# Side-chain swaps in a minibinder against a CENP-V/GFA domain

The target was a CENP-V/GFA domain-containing protein from Oomycota, represented by this sequence: MDKTVVSHSGACHCKRVKFEFDAEGDLVAFDCNCSICAMKRNIHTIVPKTAFRLLEGEDVLTTYTFNTHIAKHKFCSVCGVATRFIARINPEAVGITIACIAPGTLNNVVVQTYDGRNLLSTVS

The starting design was an 80-residue minibinder: NRLLSFMKLTRELKDNPEKYKEAIAIIQSDSEELRKEFAQAVIIVVDKMKDKDRKRIMKRIADMLSDRAKLKFFQYFPVQ

Predicted structure:
């Protein structure tokens, strides 16, 4: 069977932030144990940044940065929901919060654990 | 040692544009084990680079990969 790419839509809770992204209807998501992901319950799917489009809500998005201030976690300033992130290590991908994706285009979501805490033991 | 060889290849990407073909071939192979191990090497090496070099290398890799290959490779990269 051929797998097709579809346009998924999503939003924050208050719907002020709206986005689309291109991916299969079968998504792989990651449950990362690093501190920011654990605290935010940031179960996410990863797509190339060129597959992602912000449609509305740039004016209410706040960007959170920490440590080196290169990784960017974006959340709605009105409702507090984090919708996506861009990691320092890989700026060519966007992590999208699974819970923000409208279910109509989802066929299946498989969640895998990811040991983000121990991946970079020798950070300069 | 394969991890060390992959790290050497990744360091060479900084100044040797001809080496990208070899990197892409590893990423697009049928071996998930090779893809995972190469991702480890890339992460270790680019983590220590200046931001501009890391961004350039990751962009060139991304530009040469199909969307499916990007998903298979990028899944191994940390949130930070």
């Amino acid at each position: 069977m051929d797998k097709t790419v579809v346009s998924h839509s999503g939003a924050c809770h208050c719907k002020r932030v709206k986005f689309e992204f291109d991916a299969e209807g079968d998504l792989v998501a990651f449950d990362c144990n690093c501190s920011i992901c654990a605290m935010k319950r940031n179960i996410h799917t990863i797509v190339p940044k060129t597959a992602f489009r912000l449609l509305e809500g740039e004016d209410v998005l706040t960007t959170y940065t920490f440590n080196t201030h290169i990784a960017k976690h974006k959340f709605c300033s009105v409702c507090g929901v984090a919708t996506r992130f861009i990691a320092r290590i890989n700026p060519e991908a966007v992590g999208i919060t699974i819970a923000c994706i409208a279910p109509g285009t989802l066929n299946n979501v498989v969640v895998q654990t990811y040991d983000g805490r121990n991946l970079l033991s020798t950070v300069s | 040692n394969r991890l060390l060889s992959f790290m050497k290849l990744t360091r060479e990407l900084k100044d040797n544009p001809e080496k990208y073909k070899e990197a892409i071939a590893i990423i697009q192979s049928d071996s998930e084990e090779l893809r995972k191990e190469f991702a480890q090497a890339v992460i270790i090496v680019v983590d220590k680079m200046k931001d501009k070099d890391r961004k350039r290398i990751m962009k060139r890799i991304a530009d040469m990969l199909s969307d499916r290959a990007k998903l298979k490779f990028f899944q191994y990269f940390p949130v930070q």

The site included a target loop running from R88 to E92 and a largely nonpolar patch formed by F30, C32, C37, H44 and F85. Binder helices 3 and 4 lay along the loop, helix 5 reached target P48 and E24, and the C-terminal tail extended into the patch. All structures and changes in binding described here were computed, not measured.

## The binder's tail and the target's R88 loop

The first mutant carried V79G, which removed a tail side chain that had rested against target C32, C37, H44 and F85. Binding was evaluated for this swap, which was predicted to help. The backbone of G79 formed a hydrogen bond to target H44, while binder P78 traded its contact with target I89 for one with F30. The small, flexible glycine probably let the tail settle where its backbone could reach the histidine. This mutant became the best design so far.

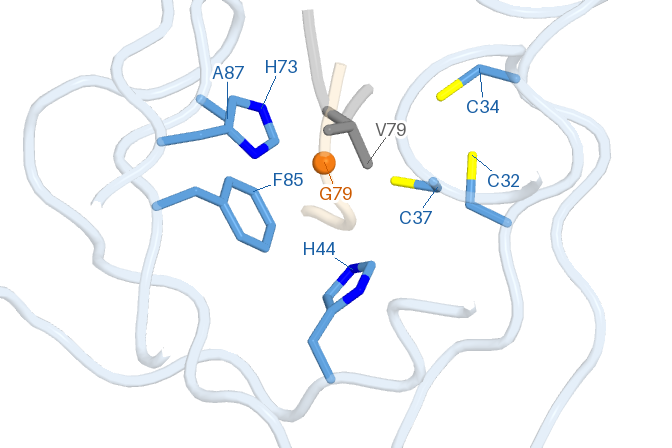
V79G beside target C32, C37, H44 and F85, with the old side chain in gray, the new residue in orange and target residues in blue. These views use one predicted model apiece and draw its polar contacts as dashes; only those that persist from model to model count as bonds in the text.

P78F replaced the neighbouring proline, which now lay against target F30 and Y114. The change was neutral for predicted binding and was not kept. Phenylalanine met the same aromatic partners, suggesting that its larger ring added little to what proline supplied.

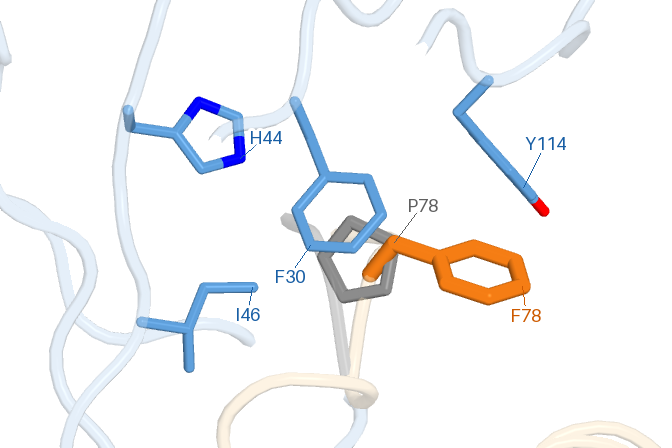
P78F with target F30, H44, I46 and Y114.

In helix 4, R54L replaced an arginine that leaned on target R88 and I89 and hydrogen-bonded to the R88 backbone, bringing like charges close together. In our computational screen, the swap was predicted to weaken binding greatly. Leucine retained the packing and reached target P91, while binder M49 and D51 gained a backbone hydrogen bond and a salt bridge, respectively, with target R88. These gains apparently could not replace the arginine's own hydrogen bond, which may have held helix 4 in register with the loop.

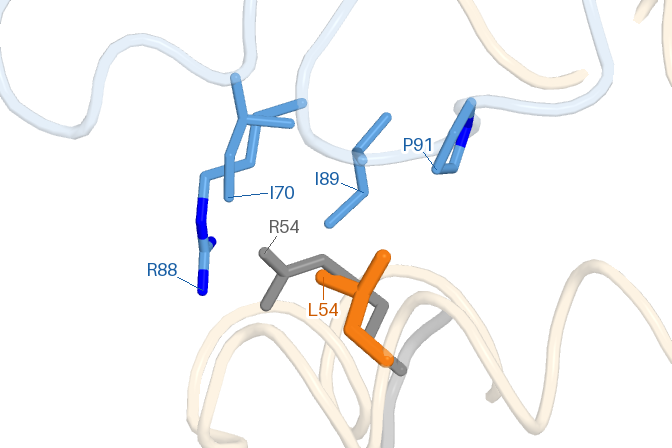
R54L with target I70, R88, I89 and P91.

P78M placed a flexible, nonpolar chain where proline touched target F30 and Y114. Binding was modelled for this mutant, and the swap neither helped nor hurt, so proline stayed. Methionine kept both partners. Binder K70 gained a hydrogen bond to target T50, but the bond from binder G79 to target H44 was lost, and these effects may have cancelled.

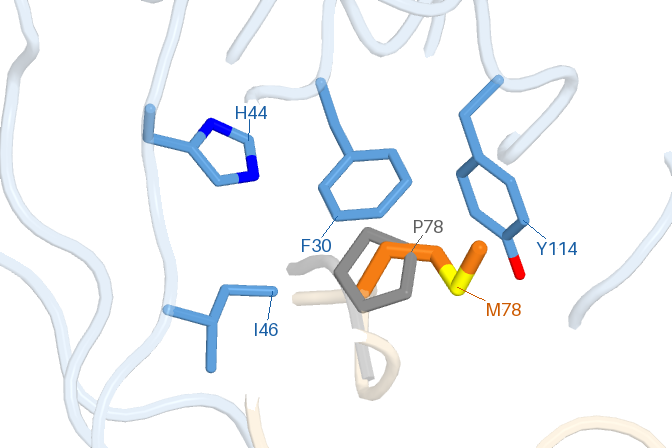
P78M with target F30, H44, I46 and Y114.

## Helix 3 and the target-facing sides of helices 4 and 5

The next mutant combined D47S and K70L. D47, in helix 3, had formed a salt bridge with target R88, touched I89, L120 and S121, and hydrogen-bonded to the side chain and backbone of S121. K70, in helix 5, had rested on target P48. The paired change hurt predicted binding. Serine only grazed the target, whereas leucine still met P48, and a few contacts shifted elsewhere. Losing the aspartate's polar bonds was a likely cause, although the swaps were not separated.

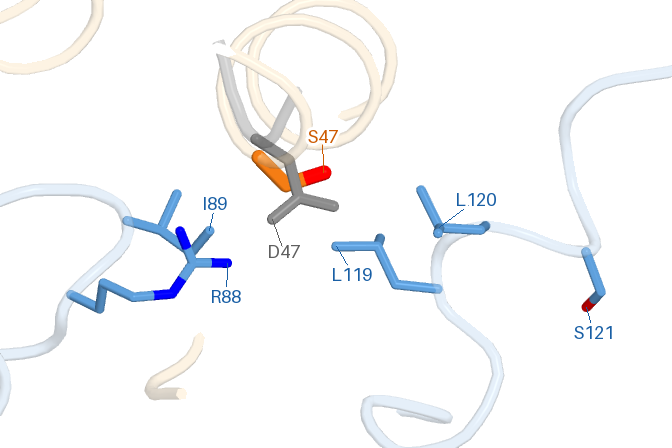
D47S with target R88, I89, L119, L120 and S121.

D47E kept the charge that paired with target R88 but lengthened the side chain that bonded to S121. The swap was predicted to weaken binding. Glutamate preserved the salt bridge and touched target L119, yet lost the contacts with I89, L120 and S121. Charge alone therefore seemed insufficient, and the shorter reach of aspartate probably suited this spot better.

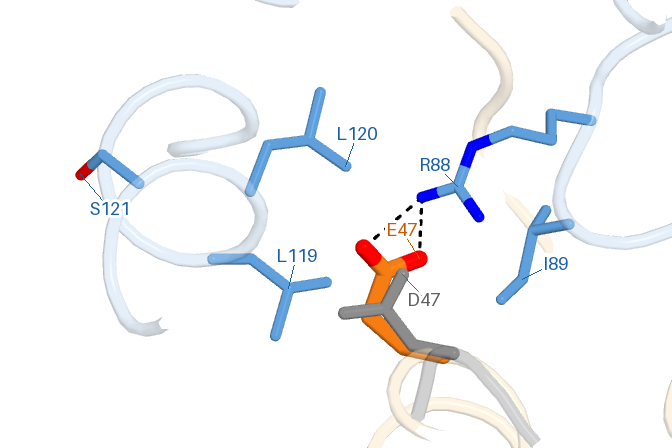
D47E with target R88, I89 and L119 to S121.

K70W and P78L together altered the lysine on target P48 and the proline on target F30 and Y114. Binding was evaluated for the pair, which was predicted to hurt it severely. The binder could no longer be placed reliably, leaving no contacts to interpret. Because position 78 had accepted phenylalanine and methionine, the bulky tryptophan was the likelier cause, though leucine could not be cleared.

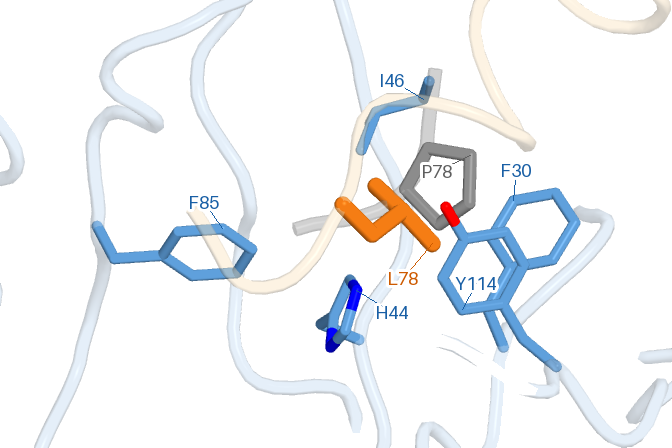
P78L with target F30, H44, I46, F85 and Y114.

Another mutant joined K55F with F74K. K55 had only brushed target I70 and P91, whereas F74 had nestled against target P48, E92 and A93. The change sharply reduced predicted binding, and the resulting complex was too uncertain to read. Putting a charge where an aromatic ring had packed was plausibly costly, but K55F may also have contributed.

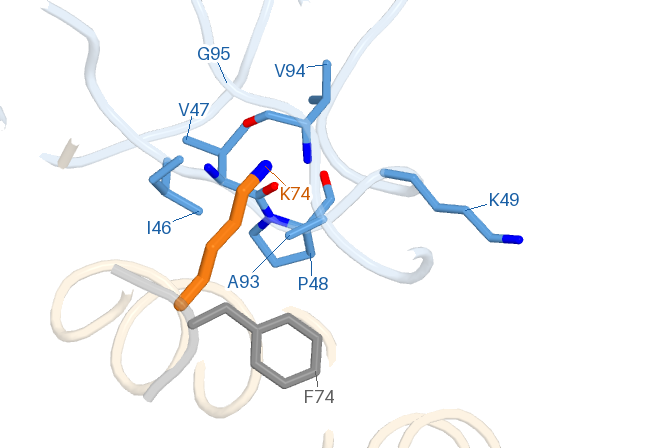
F74K, laid onto the earlier design's pose, with target I46, V47, P48 and A93.

D47Q substituted a neutral amide for the aspartate that bonded to target R88 and S121. In the screen, this swap was predicted to weaken binding. Glutamine touched only target L119, with neither the salt bridge nor the hydrogen bonds. Taken with the serine and glutamate mutants, this suggested a preference for a side chain that was both short and acidic.

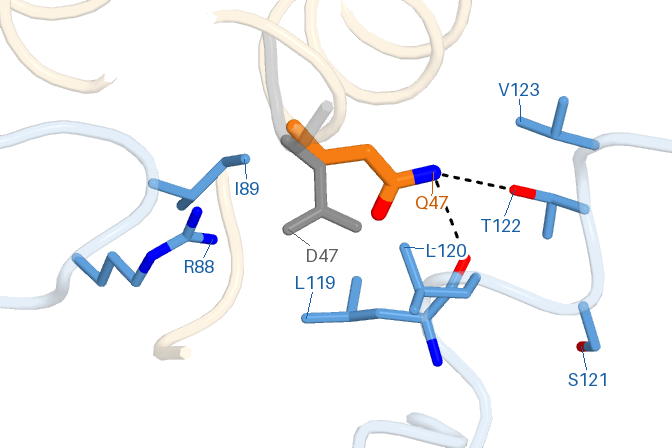
D47Q with target R88, I89 and L119 to V123.

K55Y and K59M replaced two helix 4 lysines, the first at the fringe of target I70 and P91 and the second against target E92. Binding was computed for this combination, which hurt it badly. No dependable arrangement of the complex emerged. Losing positive charge near the target's acidic E92 may have mattered, as may an aromatic ring at position 55, but neither effect was isolated.

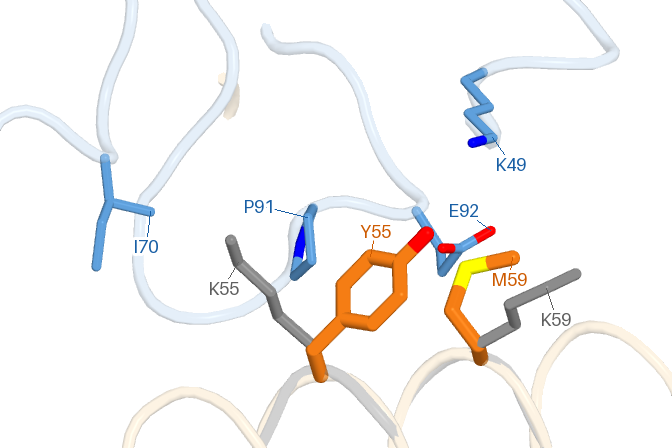
K55Y and K59M, laid onto the earlier design's pose, with target K49, I70, P91 and E92.

D51E and F77Y changed a helix 4 aspartate that touched target I70 and a tail phenylalanine that touched target N90. The change hurt binding in the model. Both new residues kept the same partners, so the contacts did not explain the decline.

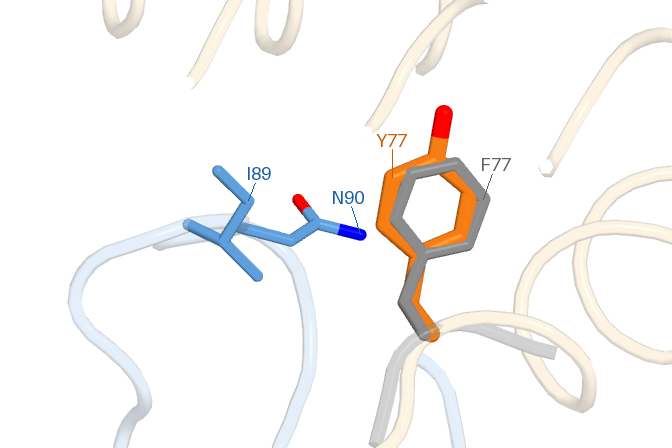
F77Y with target I89 and N90.

## The surfaces around target E24, N90 and H44

R68E and K70G both fell in helix 5, where R68 had touched target V5 and formed a salt bridge with E24, and K70 had lain on target P48. The pair was predicted to weaken binding greatly. E68 made no lasting contact, and G70 scarcely reached the proline. The new glutamate was probably repelled by target E24, while glycine may have loosened the helix as well as giving up packing.

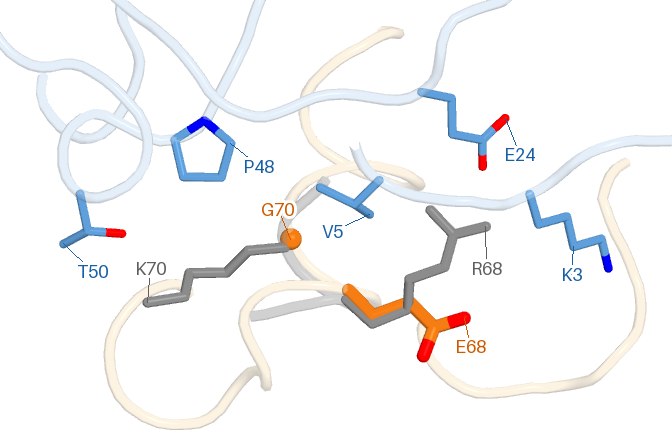
R68E and K70G with target K3, V5, E24, P48 and T50.

M58Q put a polar side chain of similar size in place of the helix 4 methionine resting on target N90. Binding was evaluated for this swap, which was predicted neither to help nor to hurt, and methionine was retained. Glutamine kept the contact and added a hydrogen bond to the backbone of target I89. That bond perhaps only repaid the cost of removing the amide from water.

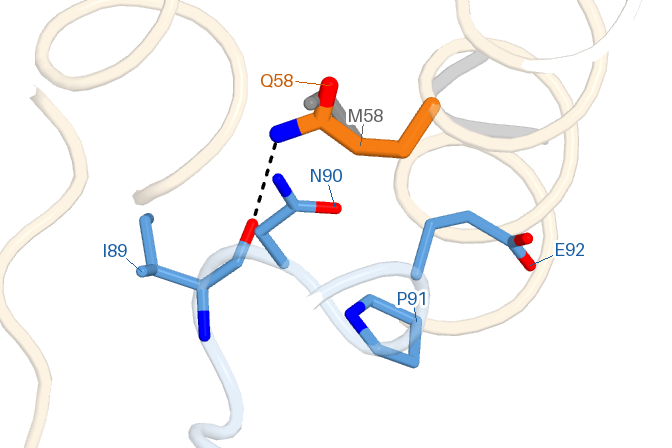
M58Q with target I89, N90, P91 and E92.

K72F and Q75K were made together in helix 5. K72 had lacked a consistent partner, and Q75 had only skimmed target V28, F30 and I46. The change helped predicted binding. F72 lay against target K3 and E24, and K75 formed a salt bridge with E24 as binder R68 lost its own. Binder K70 also gained a hydrogen bond to target T50, while binder R35 came near the like-charged target K3. The added packing and relocated salt bridge may have seated the helix more firmly, though neither swap could be credited alone. Both joined V79G in the best design so far.

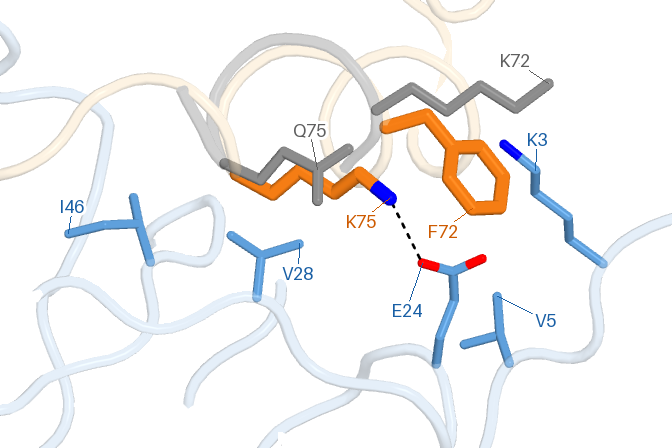
K72F and Q75K with target K3, V5, E24, V28 and I46.

On that background, R68N was combined with G79L. R68 now hydrogen-bonded to the backbone of target K3, and the G79 backbone to target H44. In the screen, these swaps were predicted to weaken binding considerably. Both bonds disappeared, with N68 barely reaching target M1 and V5 and L79 lying against target F85 and A87. Among other shifts, binder R54 lost its packing against target R88. A bulky residue at position 79 may have displaced the tail, as valine seemed to, but R68N could have shared the responsibility.

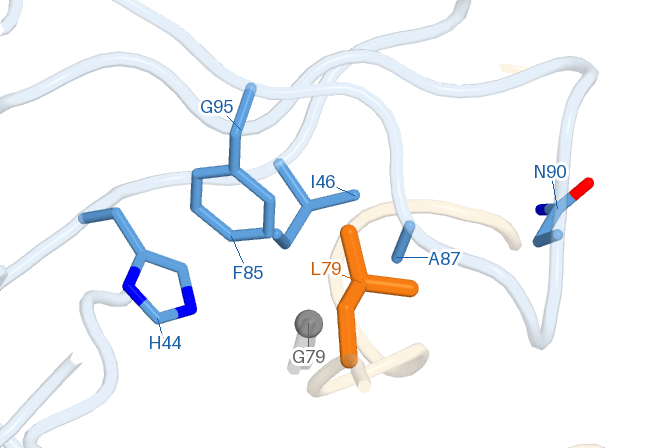
G79L with target H44, I46, F85 and A87.

M58R introduced a long, positively charged side chain where methionine met target N90. The change was very damaging to predicted binding. The binder's position became uncertain, so no new contacts could be assigned. Since glutamine had been tolerated, arginine's size or charge was a more likely obstacle than polarity itself.

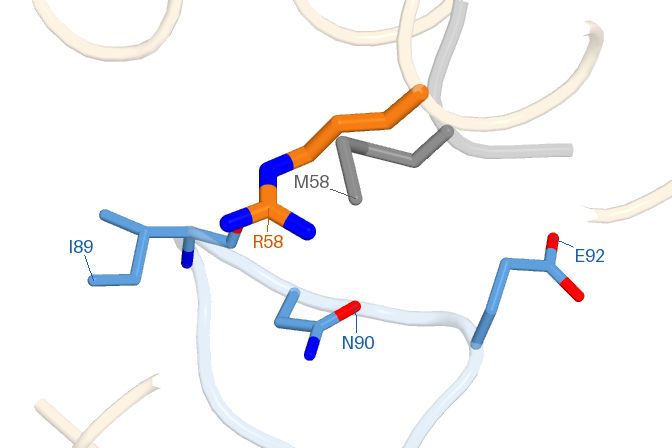
M58R with target I89, N90 and E92.

## The interface as a whole

The best design overall carried V79G, K72F and Q75K. It was predicted to bind far better than the starting design, and its interface was modelled with confidence.

Its sequence was: NRLLSFMKLTRELKDNPEKYKEAIAIIQSDSEELRKEFAQAVIIVVDKMKDKDRKRIMKRIADMLSDRAKLFFFKYFPGQ

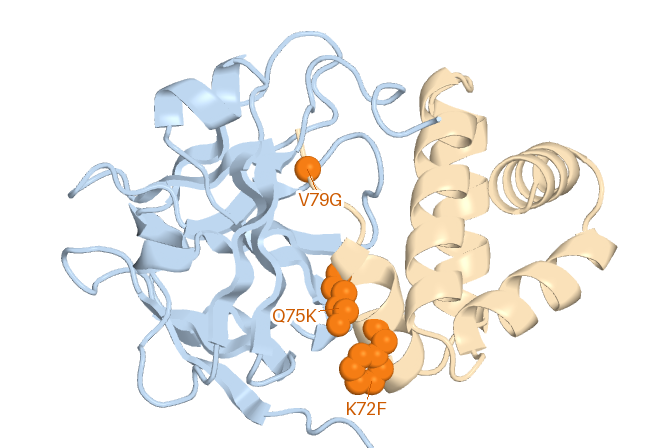
The whole final complex, with the target in pale blue, the binder in pale orange and the side chains that differ from the start as orange spheres.

Along the target's R88 loop, the predictions favored a short acid at binder position 47, paired with R88, and an arginine at position 54, bonded to the loop's backbone. The hydrogen bonds from D47 to target S121 were absent from the final model, so their importance remained uncertain. Position 58 accepted an uncharged chain of moderate length, either methionine or glutamine.

In helix 5, the predictions favored an aromatic ring at position 72 together with a lysine at 75, both meeting target E24, while F74 remained against target P48 and A93. In the tail, they favored glycine at position 79, with its backbone bonded to target H44. Proline, phenylalanine and methionine served about equally at position 78, against target F30 and Y114.

The clearest things to avoid were a longer side chain at binder position 47, leucine at 54 and arginine at 58. Bulk at 79 was also disfavored. Evidence from paired swaps alone argued more tentatively against aromatic residues at 55, an acid at 68, a charge at 74, the loss of the lysines at 59 and 70, and the combination of D51E with F77Y.